Target, the bacterial addiction module toxin RelE: MNVISRKRLIAFWRLHPDARTPLAAWFGELRKAKWPDTAEVKRRYPSAGFVGRDRIVFNIKGNKYRLVVRYRPPVVFIRFVGTHAEYDRIDAATV

Starting design, a 65-residue minibinder: GEKKYEKLLRKAIEENNEYYLKEALKEVSAKEMLKWFVKNSDKYDDGDEIIVEKALPYYYAEQAQ

The site on RelE centered on strands bearing the nonpolar side chains of Ile4, Val75 and Phe77, with Asn2 nearby and Pro73 and Pro74 in an adjoining loop. Around them lay the basic residues Lys7, Arg8, Arg70, Arg72 and Arg79. The binder faced this surface with helix 3, helix 4 and the loop between them. Every structure and binding outcome described here was predicted by computation, not measured. Each step made one mutation in the incumbent, the best design up to that point, and was judged against it.

Step 1, Ser41→Thr in helix 3, was computed to be neutral and was not retained. Serine rested against the target's Ile4, and threonine did the same. The added methyl group left the side chain small and polar and brought no evident benefit.

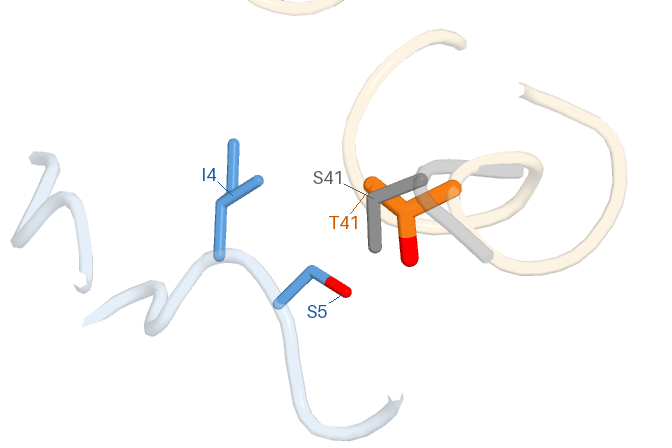
Ser41→Thr, with the old side chain in gray, the new one in orange and target residues Ile4 and Ser5 in blue. Each close-up shows one of several predicted models, with close polar atoms joined by dashes; the discussion ignores those that don't recur across predictions.

In step 2, Leu34→Trp, also in helix 3, was computed to be unfavorable. Leucine had only grazed the target's Pro74, and with tryptophan the binder could no longer be placed reliably on RelE. The indole ring may have been too bulky, although there was no dependable structure in which to check this.

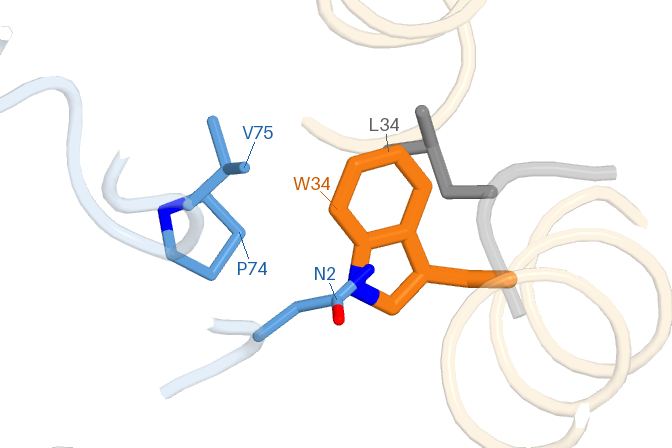
Leu34→Trp, shown with target residues Asn2, Pro74 and Val75.

Step 3 introduced Asp46→Gly in helix 4, with no appreciable computed effect, so the incumbent stood. Aspartate had lain against the target's Arg8 and formed a salt bridge with it, whereas glycine made no lasting contact. Meanwhile, the binder's Asp42 gained hydrogen bonds to Ser5 and Lys7 of RelE, which may have offset the loss.

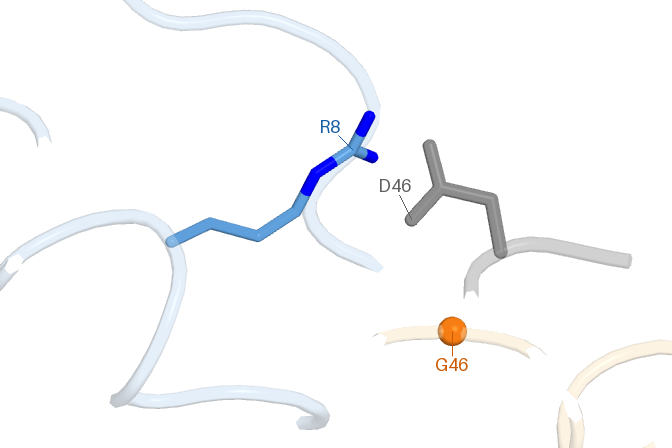
Asp46→Gly beside the target's Arg8.

Leu34→Tyr, in step 4, was computed to be unfavorable. In place of leucine's light touch on the target's Pro74 came an uncertain placement of the whole binder. Together with the tryptophan result, this suggested that position 34 accommodated large aromatic rings poorly.

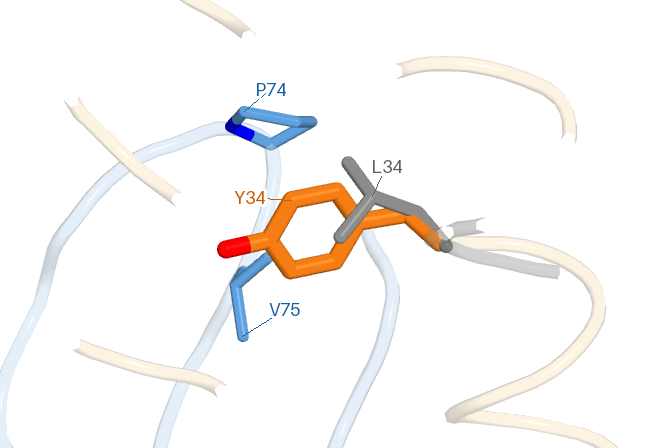
Leu34→Tyr with Pro74 and Val75 of the target.

Step 5, Asp46→Glu, was computed to make little difference and was set aside. Glutamate, longer by one methylene group, preserved both the packing and the salt bridge with the target's Arg8. Since glycine had also been tolerated, the design appeared to depend little on this side chain.

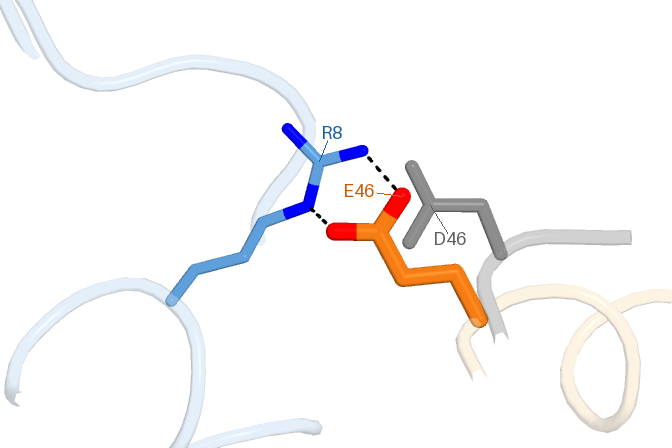
Asp46→Glu next to Arg8 of the target.

In step 6, Val38→Ala in helix 3 was computed to be favorable, and the mutant became the incumbent. Valine had contacted the target's Asn2 and Ile4, while alanine reached only Asn2. The gains came elsewhere: the binder's Leu34 now packed against Pro74 and Val75 of RelE, and its Val52 also met Val75. Removing the branched side chain probably let the neighboring nonpolar residues settle more closely onto the target. Alanine's stronger preference for helices may also have helped.

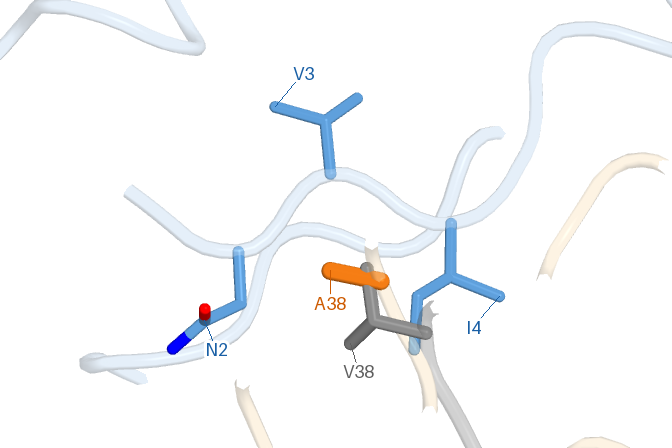
Val38→Ala alongside target residues Asn2, Val3 and Ile4.

Step 7 made Tyr44→Asp in the connecting loop, and the computed result was unfavorable. The tyrosine's backbone had formed a hydrogen bond with the target's Lys7, but aspartate held no persistent contact. New salt bridges, from binder Asp46 to target Arg79 and from binder Glu49 to target Arg70, did not make up the difference. Because the lost bond involved the backbone, the tyrosine side chain may have served by holding the loop in shape.

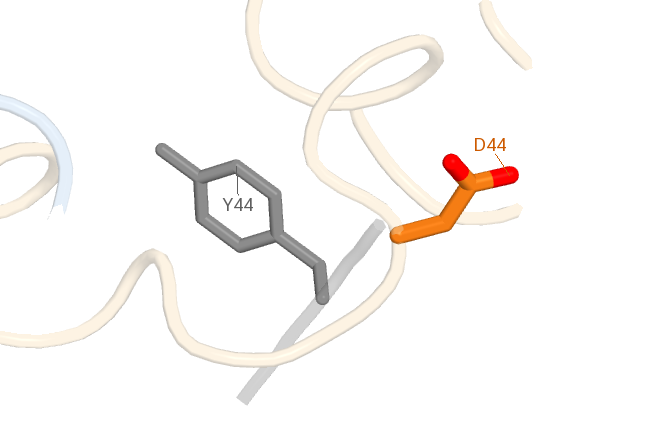
Tyr44→Asp, with the old binder superimposed on the new pose and no target residue near enough to be drawn.

Tyr59→Arg in helix 4, the mutation of step 8, was computed to be unfavorable. Both side chains lay against the target's Pro74, but the binder's Leu34 lost its contact with that proline, even as its Asp42 gained a hydrogen bond to the backbone of target Lys7. An aromatic ring offers proline a flat surface that a flexible, charged arginine probably could not match.

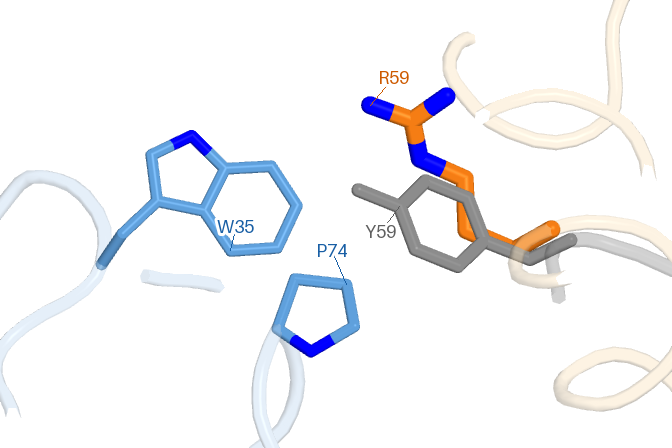
Tyr59→Arg with the target's Trp35 and Pro74.

Step 9, Lys35→Ser in helix 3, was computed to be neutral, leaving the incumbent in place. Each residue merely brushed the target's Asn2. Neither the length nor the charge of the lysine seemed to matter much at this marginal position.

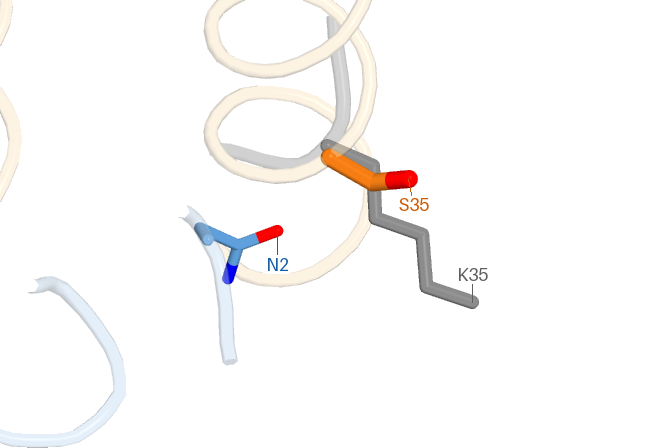
Lys35→Ser near the target's Asn2.

In step 10, the computed effect of Ser41→Lys was unfavorable. In this incumbent, serine made only glancing contact with Ile4, Ser5 and Lys7 of RelE. Lysine brought a positive charge close to the target's Arg31, and the binder's Leu34 lost its packing against target Val75. Charge repulsion and added length were plausible causes, consistent with the earlier tolerance of the small, uncharged threonine.

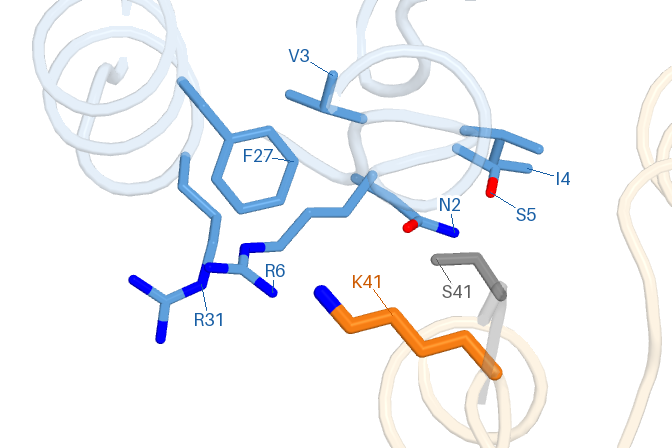
Ser41→Lys among target residues including Ile4, Ser5, Phe27 and Arg31.

Step 11 placed Leu56→Gln in helix 4 and was computed to be strongly unfavorable. Leucine had nestled against the target's Arg72, Val75 and Phe77. Glutamine kept the Val75 contact and hydrogen-bonded to the Arg72 backbone, but it no longer packed against Arg72 or Phe77. Neither that bond nor new contacts between binder Asp42 and target Lys7 compensated. A polar amide must give up water to enter an interface, which probably made it a poor substitute for leucine's nonpolar surface.

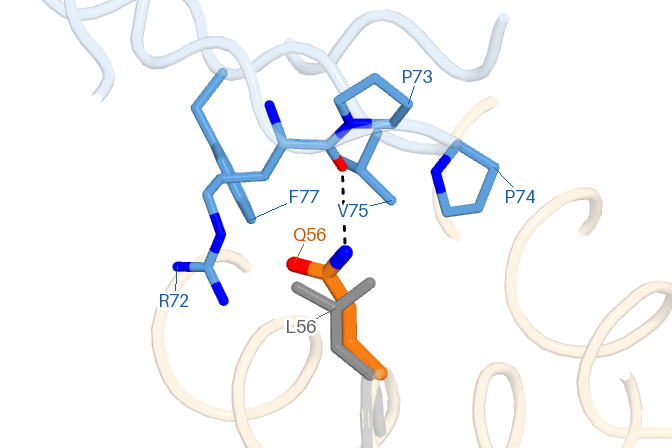
Leu56→Gln with target residues Arg72, Pro73, Pro74, Val75 and Phe77.

Glu49→Leu in helix 4 was computed to be roughly neutral in step 12 and was not carried forward. Glutamate had packed against the target's Phe77 and Arg79 and formed a salt bridge with the latter, whereas leucine only skimmed target Ile4. Binder Tyr44 also lost its backbone bond to target Lys7, and binder Val52 its contact with target Val75, while binder Asp45 gained a salt bridge to Lys7. The contacts did not readily explain why these losses cost so little.

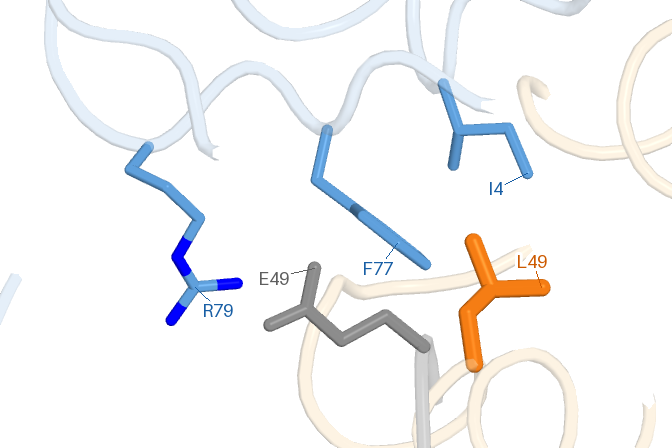
Glu49→Leu with Ile4, Phe77 and Arg79 of the target.

Step 13, Asp48→Ile in helix 4, was computed to be favorable, and Ile48 joined Ala38 in the new incumbent. Aspartate had made no stable contact with RelE, and isoleucine touched the target's Ile4 only lightly. Nearby, however, binder Asp42 gained a hydrogen bond to the backbone of target Lys7, and binder Asp45 a salt bridge to its side chain. The benefit may therefore have been largely indirect: removing a charge from a very acidic stretch could have steadied the helix and the loop before it.

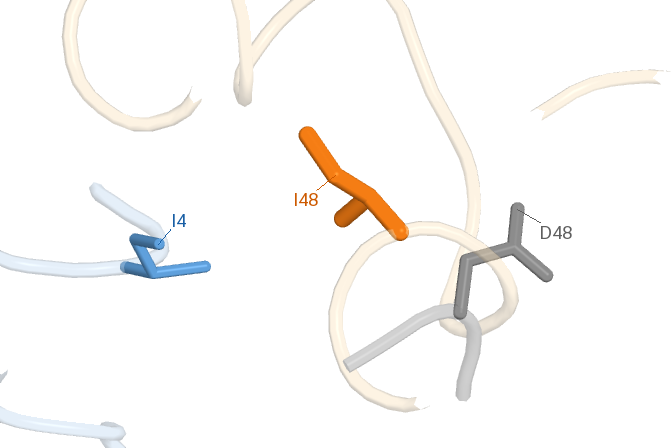
Asp48→Ile beside the target's Ile4.

In step 14, Leu56→His was computed to be highly unfavorable. Histidine formed hydrogen bonds to the backbone of the target's Arg72 and Pro73 but gave up leucine's packing against Arg72, Val75 and Phe77. As with glutamine, polar bonds appeared unable to replace a close nonpolar fit at this position.

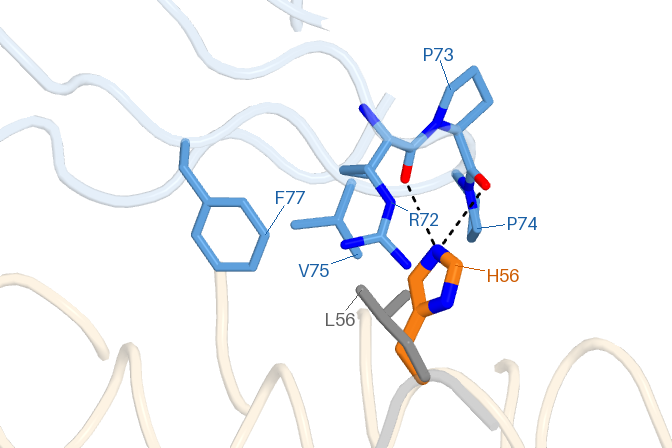
Leu56→His with the target's Arg72, Pro73, Pro74, Val75 and Phe77.

Step 15 restored the original residue at position 38 through Ala38→Val, with a strongly unfavorable computed result. Valine contacted the target's Ile4 as well as Asn2, while binder Leu34 lost its hold on target Pro74. This mirrored step 6, now with Ile48 present, and supported the inference that the larger side chain made its own contact at a neighbor's expense.

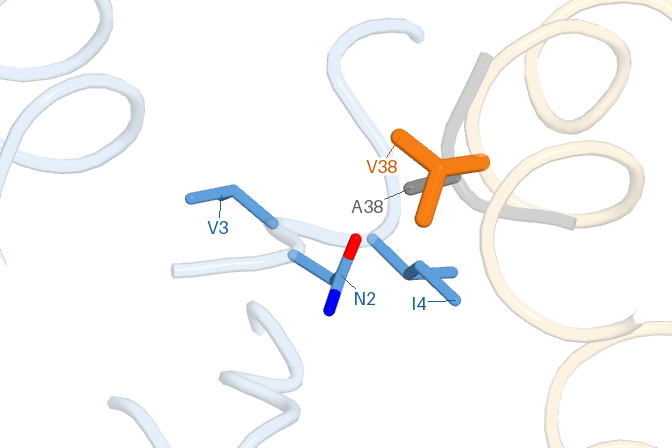
Ala38→Val alongside Asn2, Val3 and Ile4 of the target.

For Tyr60→Arg in helix 4, step 16, the computed outcome was essentially unchanged, and tyrosine stayed. Arginine preserved the hydrogen bond to the backbone of the target's Pro73, although its charge came close to target Arg72. Keeping that bond may have sufficed, with water perhaps screening the like charges.

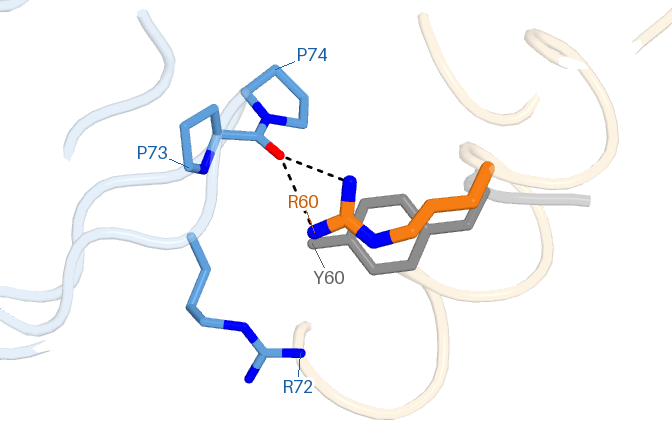
Tyr60→Arg near target residues Arg72, Pro73 and Pro74.

Step 17 repeated Leu34→Tyr, now in the incumbent carrying Ala38 and Ile48, and it was computed to be markedly unfavorable. Tyrosine lay against the target's Pro74 and Val75 as leucine had, but other contacts disappeared: the salt bridge from binder Asp45 to target Lys7, and the packing of binder Glu53 and Leu56 against target Phe77 and Val75, respectively. The ring seemed to fit only by shifting the rest of the binder, in keeping with both earlier aromatic mutations here.

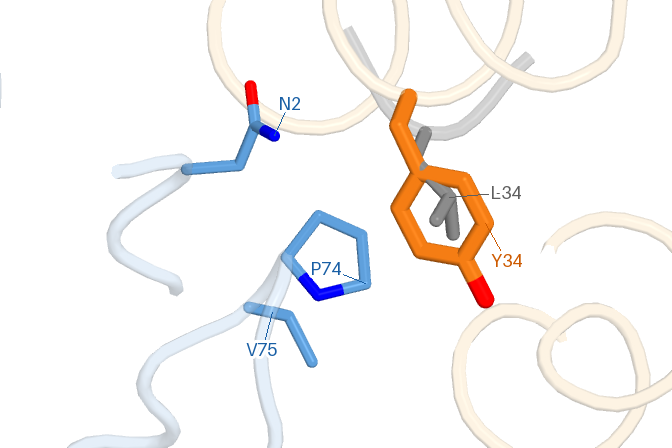
Leu34→Tyr with the target's Asn2, Pro74 and Val75.

Phe37→Lys in helix 3, made in step 18, was computed to be strongly unfavorable. Phenylalanine had scarcely reached the target's Ile4, yet the lysine mutant had no reliable placement on RelE. So slight a contact could not explain the result. The ring may instead have supported the packing of the binder's own helices, a role that a charged side chain would fill poorly.

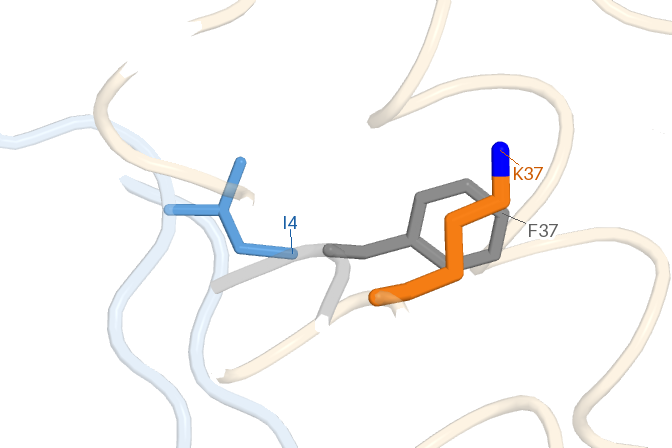
Phe37→Lys near Ile4 of the target.

The best design was the incumbent from step 13. It carried Val38→Ala and Asp48→Ile and was computed to be far more favorable than the starting design.

Final design: GEKKYEKLLRKAIEENNEYYLKEALKEVSAKEMLKWFAKNSDKYDDGIEIIVEKALPYYYAEQAQ

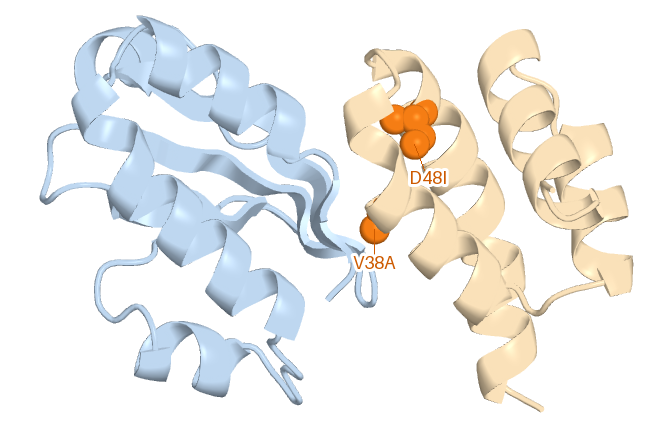
The final complex, with RelE in pale blue, the binder in pale orange and the side chains that differ from the start as orange spheres.

Taken together, the predictions favored a binder that covered RelE's nonpolar strands and proline loop with closely fitting side chains. Binder Leu56 lay against target Arg72, Val75 and Phe77, and binder Val52, which was never mutated, against target Ile4, Val75 and Phe77. The target's Pro74 was best served by an aliphatic leucine at binder position 34 and an aromatic tyrosine at 59. Small alanine was preferred at 38 and nonpolar isoleucine at 48, and the binder's Phe37 and Tyr44 were worth keeping, probably as structural supports.

Around this center, the binder's acidic residues met the target's basic ones: Asp45 paired with Lys7, Asp46 with Arg8, Glu49 with Arg8 and Arg79, and Glu53 with Arg70 and Arg72. The charge at either 46 or 49 could nevertheless be removed at little predicted cost, and binder positions 35 and 60 tolerated the replacements tried. The predictions argued against large aromatic rings at 34, valine at 38, polar residues at 56, aspartate at 44, and positive charge at 37, 41 or 59.